# Designing a nanobody against a helix-turn-helix type 11 domain-containing protein

Target, the *Aliarcobacter cryaerophilus* protein or possibly one domain of it: MEHDKLATRLSLIIYKLNQGERLTIESLAHEFGVSRRTIERDMARFSYFDIKKEGKEFFLDEIAVGKLNFDDIKNFAIFSGIKSLFPSLTNQFLK

Starting nanobody, numbered sequentially along the chain: QVQLVQSGGGLVQAGGSLRLSCAASVRISNIYAMGWYRQAPGKQRELVADIFPFGLIDYADSGKGRFTISRDNAKNTVYLQMNRLKPEDTAVYYCHAEAFDFDGSEAWGQGTQVTVSS

In silico complex, binder last:
């Protein structure tokens, strides 16, 4: 149950970033009903990706927007220690 | 296995300052977050400050405006500068780290006593 919530949240954040959305800790904490600390931990995992920050906004580097592929998600899952959640992340992220 | 070695602490009068240091035994690039917790006698351990990648910092209300956390990645070390200390800041202060290799686990320093006299 907790792993399902984690996988879903990470997948949706990755999806938003790959769409070019600019995200804040506050907006994500509100959307998912979790603490700021929980979102800060999520964003720490995303240090694997080329994430930029301007002020309070996080976003994927423009050159990478829309270009995350299967290997990127697989390597992210390995780097983040959540390889067991890999199928769920892939199904939700890749269309 | 991550080892966290703390230094600093001690006895100080109210209004004084202390700087705590915590060095990690492994490369900081494997650590999501580092920070400080404290535990006063008869109370639960509580967050004081965390520092995350991208310059994100989370301060507990009790120390906000008085405490400053910083990290030196080259030395794998996190610092807590505590200014305008109050008797209610008296506690054992623990360094904390969380990384991928912990599998949802955490590493703690040995603890250092901070005592603020009135």
């Amino acid at each position: 149950m907790e792993h399902d919530k984690l996988a879903t949240r990470l997948s949706l954040i990755i999806y938003k970033l790959n769409q070019g959305e600019r995200l804040t800790i506050e907006s994500l904490a509100h959307e998912f009903g979790v603490s700021r600390r929980t979102i800060e931990r999520d964003m720490a995992r995303f240090s694997y990706f080329d994430i930029k920050k301007e002020g309070k906004e996080f976003f994927l580097d423009e050159i990478a927007v829309g270009k995350l592929n299967f290997d990127d998600i697989k390597n992210f899952a390995i780097f983040s220690g959540i390889k067991s959640l890999f199928p769920s992340l892939t199904n939700q992220f890749l269309k | 296995q991550v080892q966290l070695v703390q230094s600093g602490g001690g006895l100080v009068q109210a209004g004084g300052s202390l700087r705590l240091s915590c060095a990690a035994s492994v490369r900081i690039s494997n650590i999501y977050a580092m920070g400080w917790y404290r535990q006063a006698p008869g109370k639960q351990r509580e967050l004081v400050a965390d520092i995350f990648p991208f310059g994100l910092i989370d301060y507990a209300d009790s120390g906000k405006g008085r405490f400053t956390i910083s990290r030196d990645n080259a030395k794998n070390t996190v610092y807590l500068q505590m200014n305008r200390l109050k008797p209610e800041d008296t506690a054992v202060y623990y360094c904390h780290a969380e990384a991928f290799d912990f599998d949802g686990s955490e590493a703690w320093g040995q603890g250092t006593q901070v005592t603020v006299s009135s």

None of these binders has been made or assayed, and all structures and binding effects are predictions.

## F52M, D58H and F102I

This mutant is computed to be favorable and becomes the baseline. In CDR3, Phe102 has no stable contact, whereas Ile102 packs against target Ile82 and Leu85 and forms a backbone-to-backbone hydrogen bond with Gly81. In CDR2, His58 only grazes target Arg37 but removes a negative charge near Glu40. Met52 keeps the phenylalanine's contact with target Glu40 but not Arg41, and framework Tyr37 loses its hydrogen bond to target Arg37. The new CDR3 contacts and reduced repulsion plausibly outweigh these losses.

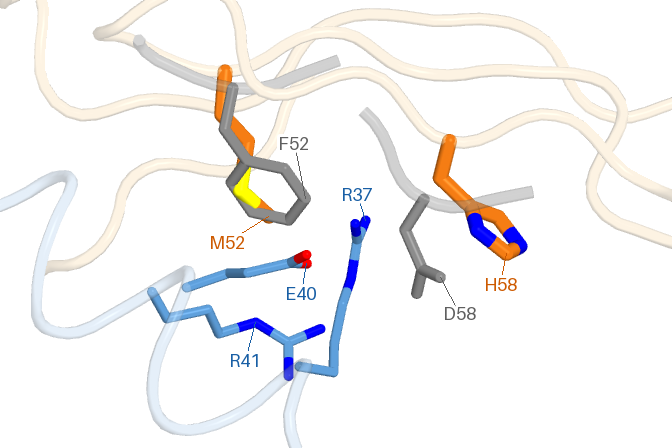
F52M and D58H beside target Arg37, Glu40 and Arg41, with old side chains gray, new ones orange and target residues blue. In every panel, a dashed line is a polar contact in that particular model; the discussion ignores those that don't recur across predictions.

## D50W and M52T

These CDR2 replacements are predicted to be very harmful. The mutant has no reliable docked position. In the baseline, Asp50 forms a salt bridge with target Arg37 and Met52 rests against Glu40. Tryptophan cannot supply the charge and threonine has less reach, so either could be responsible.

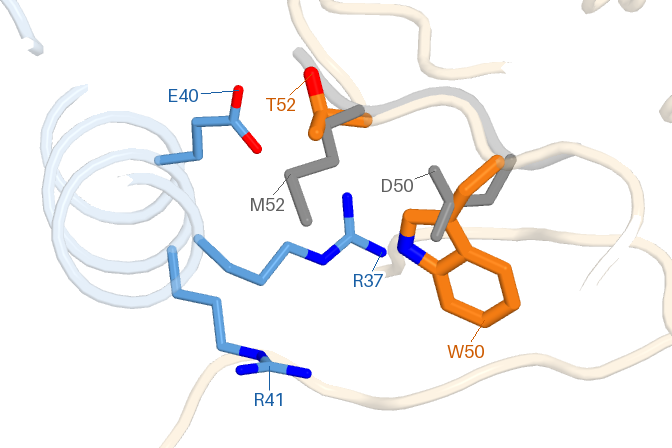
D50W and M52T, laid onto the baseline pose, with target Arg37, Glu40 and Arg41.

## Y32L and F100M

The pair is predicted to be helpful and is carried forward. In CDR1, Leu32 packs against target Arg41 and Ala44, where tyrosine made no lasting contact. In CDR3, Met100 trades the phenylalanine's packing on target Arg41, Ala44 and Arg45 for Phe79 and Ser80, keeping a backbone hydrogen bond to Arg45. Binder Leu56 loses touch with target Phe58. The replacements may cooperate, with leucine covering the helix as flexible methionine reaches further along the surface.

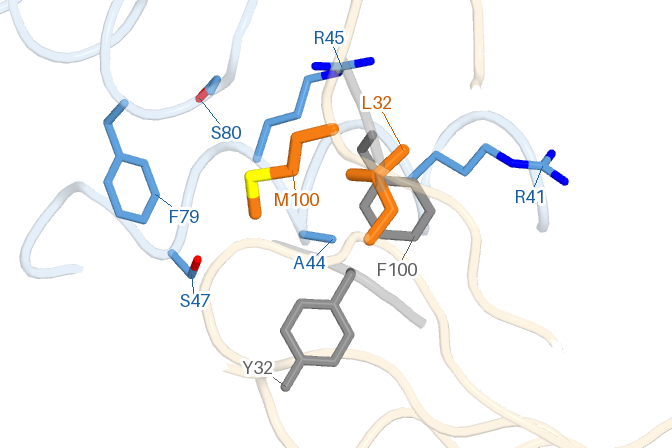
F100M and Y32L with target Arg41, Ala44, Arg45, Ser47, Phe79 and Ser80.

## E98Y and D101I

A strongly unfavorable result is computed for this CDR3 pair, and the complex cannot be modelled with confidence. Baseline Glu98 packs against target Arg41 and forms a salt bridge with it, while Asp101 only skims Arg45, Ser80 and Gly81. Losing the salt bridge is the likelier cause.

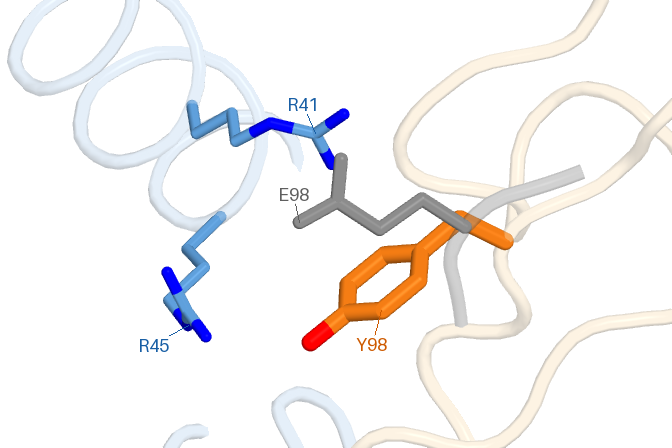
E98Y with target Arg41 and Arg45.

## D50L and F54Q

This CDR2 mutant is predicted to be very harmful. Its placement on the target is uncertain. Leucine removes the charge that pairs with target Arg37, and polar glutamine replaces a ring nestled among target Met43, Phe46, Ser47, Ile51 and Phe58. Either loss could be enough.

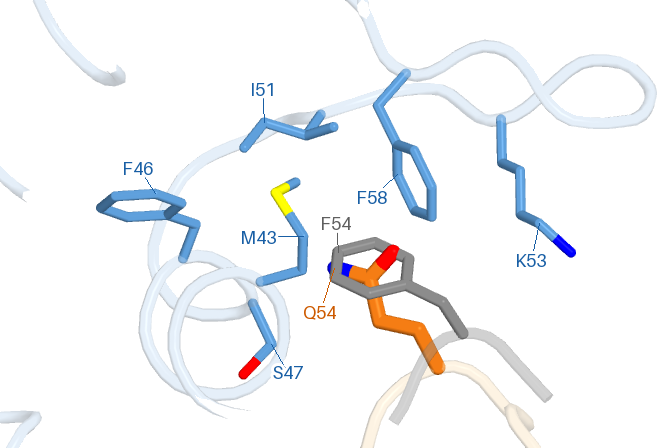
F54Q, laid onto the baseline pose, with target Met43, Phe46, Ser47, Ile51, Lys53 and Phe58.

## S29D and E98Y

Together these are computed to be strongly unfavorable. Again no dependable pose emerges. Ser29 in CDR1 only brushes target Phe79, so it has little contact to lose. E98Y has now fared badly with different partners, which points toward the salt bridge to target Arg41.

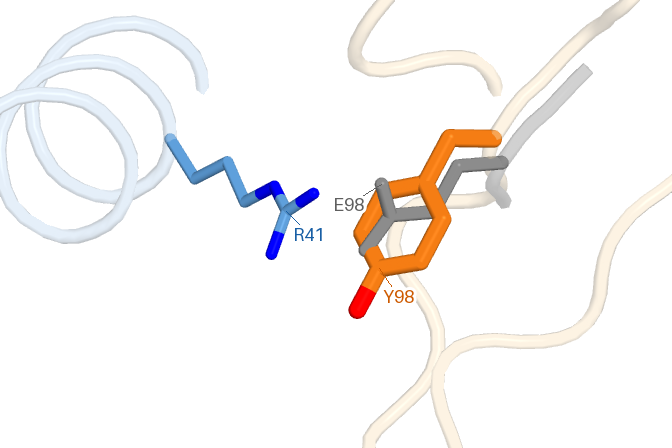
E98Y with target Arg41.

## I57T

I57T is predicted to be harmless but brings no gain, so the baseline keeps isoleucine. Neither side chain at this CDR2 position contacts the target consistently, which probably explains the tolerance.

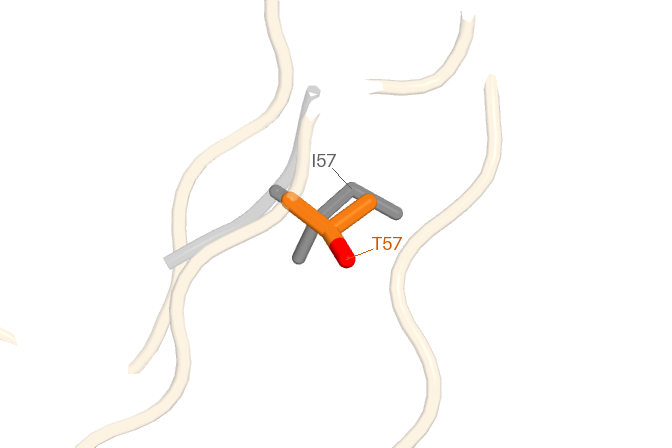
I57T, with no target residue near enough to draw.

## H58N

The computed effect of H58N is essentially neutral, and histidine stays. His58 has no persistent contact in this baseline, and asparagine only grazes target Arg37. A modest, uncharged polar side chain appears sufficient here.

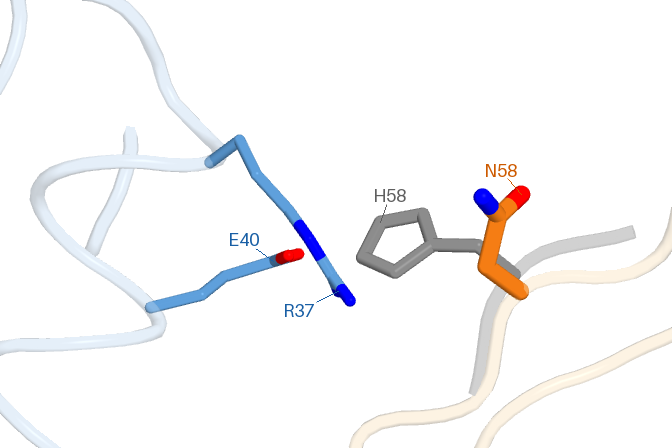
H58N with target Arg37 and Glu40.

## N30H and D50Y

This mutant is predicted to be very harmful. In CDR1, His30 packs against target Phe79, which asparagine only brushed. Tyr50, however, makes just a glancing contact with target Arg37 in place of the salt bridge, and binder Met52 loses its packing on that arginine. The extra CDR1 contact apparently cannot make up for the lost charge pair.

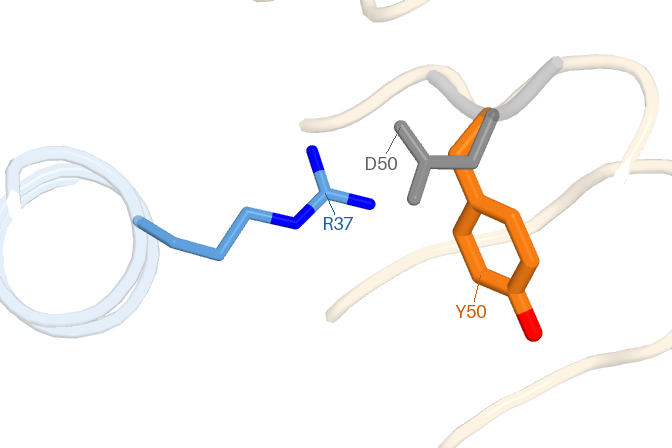
D50Y with target Arg37.

## L32R, L56F and I102L

The combination is computed to be unfavorable. Arg32 still packs against target Arg41 but gives up Ala44 and brings positive charge close to Arg41 and Arg45. The other replacements add contacts: Phe56 in CDR2 reaches target Met43 and Phe58 as well as Ile25 and Glu40, and Leu102 adds Ile82 to His3 and Leu85. Binder Asn30 also packs on target Phe79, and binder His58 packs against and hydrogen bonds to target Arg37. Repulsion at position 32 may outweigh all this added contact.

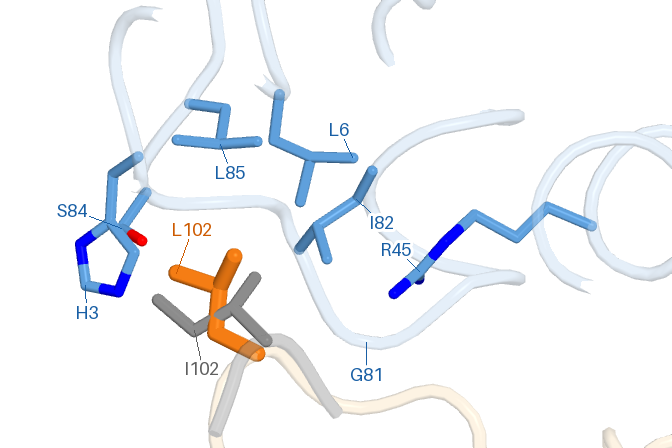
I102L with target His3, Leu6, Arg45, Gly81, Ile82, Ser84 and Leu85.

## L32E and P53E

Introducing these glutamates is predicted to be very harmful. The model finds no trustworthy binding arrangement. Baseline Leu32 lies against target Arg41 and Ala44, and Pro53 in CDR2 against Ala44 and Ser47. Although arginines are nearby, burying charge over an alanine is probably costly, and removing proline may also loosen the loop.

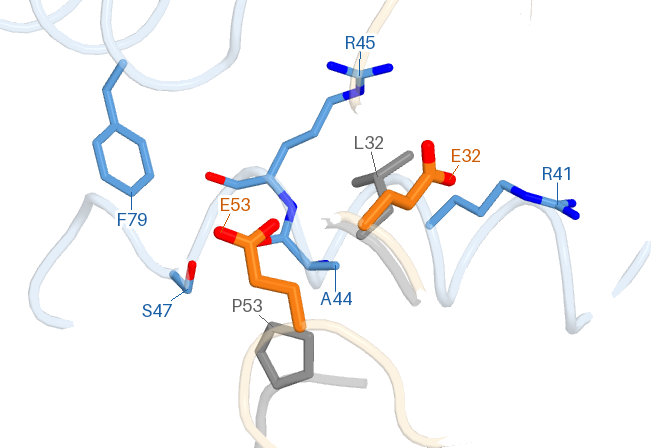
L32E and P53E, laid onto the baseline pose, with target Arg41, Ala44, Arg45, Ser47 and Phe79.

## D50K and E98A

The computed outcome is strongly unfavorable, with no convincing docked structure. Both of the binder's salt bridges are removed: alanine cannot pair with target Arg41, and lysine would put a like charge beside target Arg37.

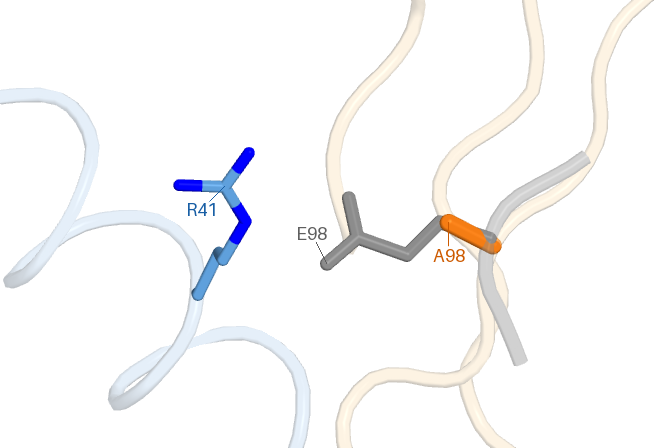
E98A, laid onto the baseline pose, with target Arg41.

## N30A and D101N

This pair is predicted to be helpful and becomes the baseline. Ala30 gives up a marginal contact with target Phe79. Asn101 hydrogen bonds to the Phe79 backbone and packs against Ser80, where aspartate only skimmed the surface. Unlike a carboxylate, its amide can donate a hydrogen bond to a backbone carbonyl, which may explain the gain.

Elsewhere, binder Met52 and Phe54 pick up target Ala44, and Leu56 shifts from target Ile25 to Phe58. Met52 loses target Arg37, and Met100 its backbone bond to Arg45.

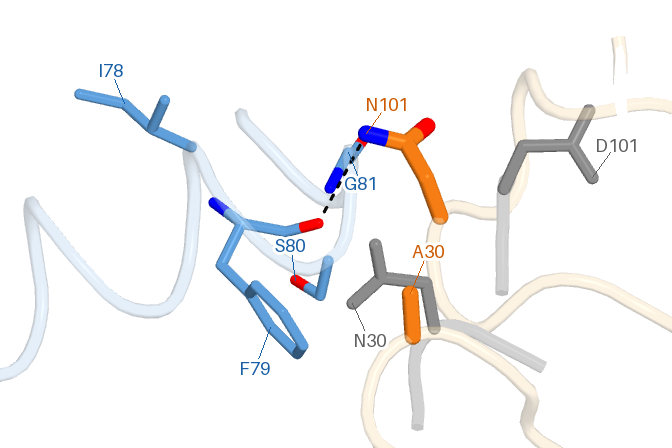
D101N and N30A with target Ile78, Phe79, Ser80 and Gly81.

## L32Y and N101Q

These replacements are computed to be strongly unfavorable. The restored Tyr32 packs against target Ala44 and Arg45 but lacks leucine's contact with Arg41. Gln101 loses the bond to target Phe79 and the packing on Ser80, and only grazes Gly81, suggesting that the longer side chain misplaces the amide. Binder Met52 and Phe54 also lose target Ala44, and Phe54 loses Lys53, although Leu56 regains Ile25.

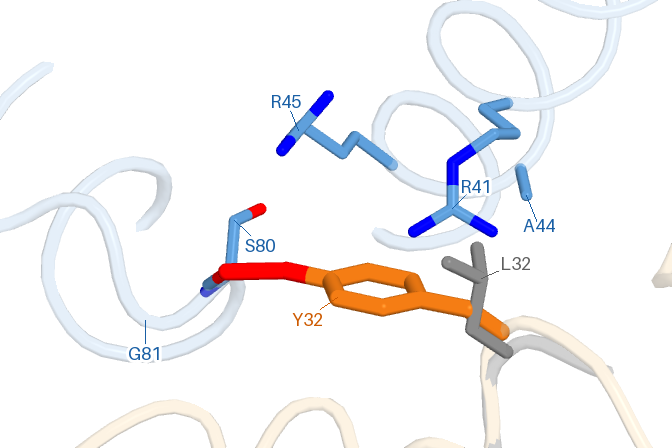
L32Y with target Arg41, Ala44, Arg45, Ser80 and Gly81.

## L56W and H58W

The double tryptophan mutant is predicted to be very harmful. Trp56 adds target Ile25 and Met43 to leucine's contacts with Glu40 and Phe58. Trp58 only brushes target Arg37, whereas histidine in the current baseline hydrogen bonds to Arg37 and Glu40. Binder Met52 regains target Arg37, but Phe54 loses target Phe46 and Lys53. The bulky rings may sacrifice polar bonds while nudging Phe54 out of place.

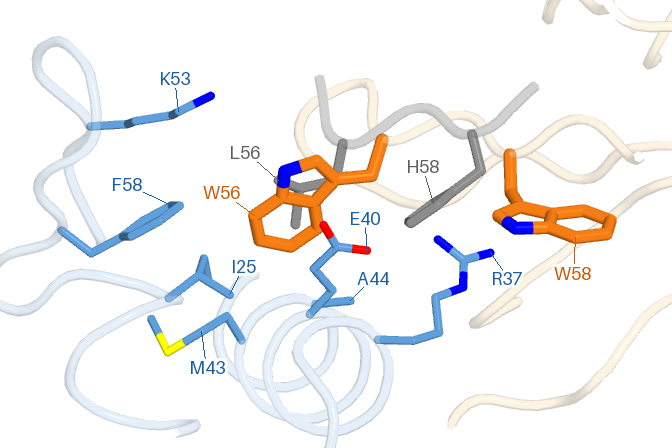
L56W and H58W with target Ile25, Arg37, Glu40, Met43, Ala44, Lys53 and Phe58.

## F54W

On its own, F54W is computed to be strongly unfavorable. Like phenylalanine, tryptophan touches target Met43, Phe46, Ser47, Ile51, Lys53 and Phe58, losing only Ala44. So small a change in contacts hardly explains the penalty, though the larger ring may fit the pocket poorly.

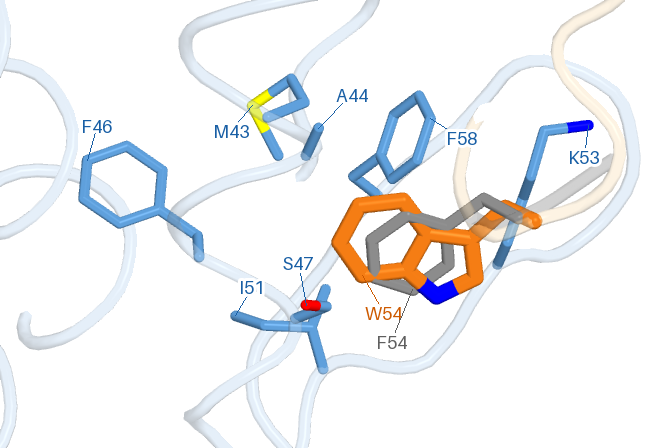
F54W with target Met43, Ala44, Phe46, Ser47, Ile51, Lys53 and Phe58.

## A99P

A99P is predicted to be helpful and is kept. Neither residue makes stable contact with the target, and binder Leu56 loses target Phe58, so contacts do not account for the gain. Proline may stiffen CDR3 in a shape suited to binding.

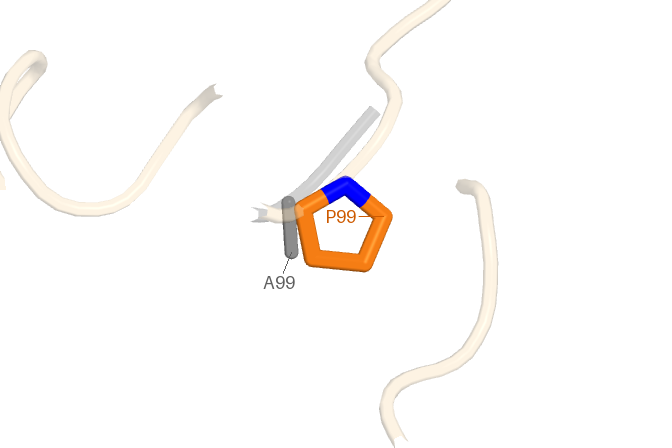
A99P, with no target residue near enough to draw.

## The resulting design

The best design carries N30A, Y32L, F52M, D58H, A99P, F100M, D101N and F102I. It is computed to be far more favorable than the starting nanobody, with a confidently modelled interface.

Its sequence: QVQLVQSGGGLVQAGGSLRLSCAASVRISAILAMGWYRQAPGKQRELVADIMPFGLIHYADSGKGRFTISRDNAKNTVYLQMNRLKPEDTAVYYCHAEPMNIDGSEAWGQGTQVTVSS

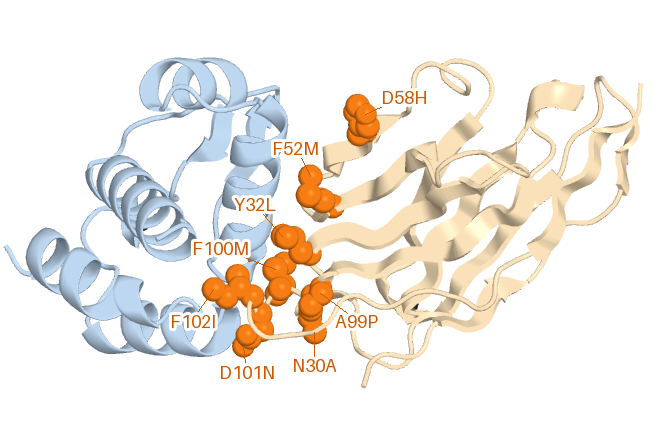
The whole final complex, with the target pale blue, the binder pale orange and side chains that differ from the start as orange spheres.

## What this target wants from a binder

The predictions favor acidic partners for the target's arginines: binder Asp50 for Arg37 and Glu98 for Arg41. Every mutant lacking either is computed to be strongly unfavorable, although each also carries another replacement.

They also favor nonpolar packing of moderate size. Binder Phe54 occupies the patch around target Met43, Phe46, Ile51 and Phe58, where tryptophan alone is predicted to be very harmful. Binder Leu32, Met52 and Pro53 cover the helix around target Ala44, and Leu56 rests on Glu40.

In CDR3, the preferred arrangement has Pro99 followed by Met100 against target Arg45 and Phe79, and Asn101 bonding to the backbone of target Ile78 and Phe79. Binder Ile102 packs against target His3, Gly81 and Ile82 and forms a backbone bond with Ser80.

Binder position 57 tolerates threonine, and position 58 appears to suit histidine or asparagine. On evidence from combined replacements, the predictions disfavor charge at binder positions 32 and 53, glutamine at 54 or 101, and added aromatic bulk at 32, 56 and 58. Keeping the charge pairs and a close fit appears to matter more than touching additional target residues.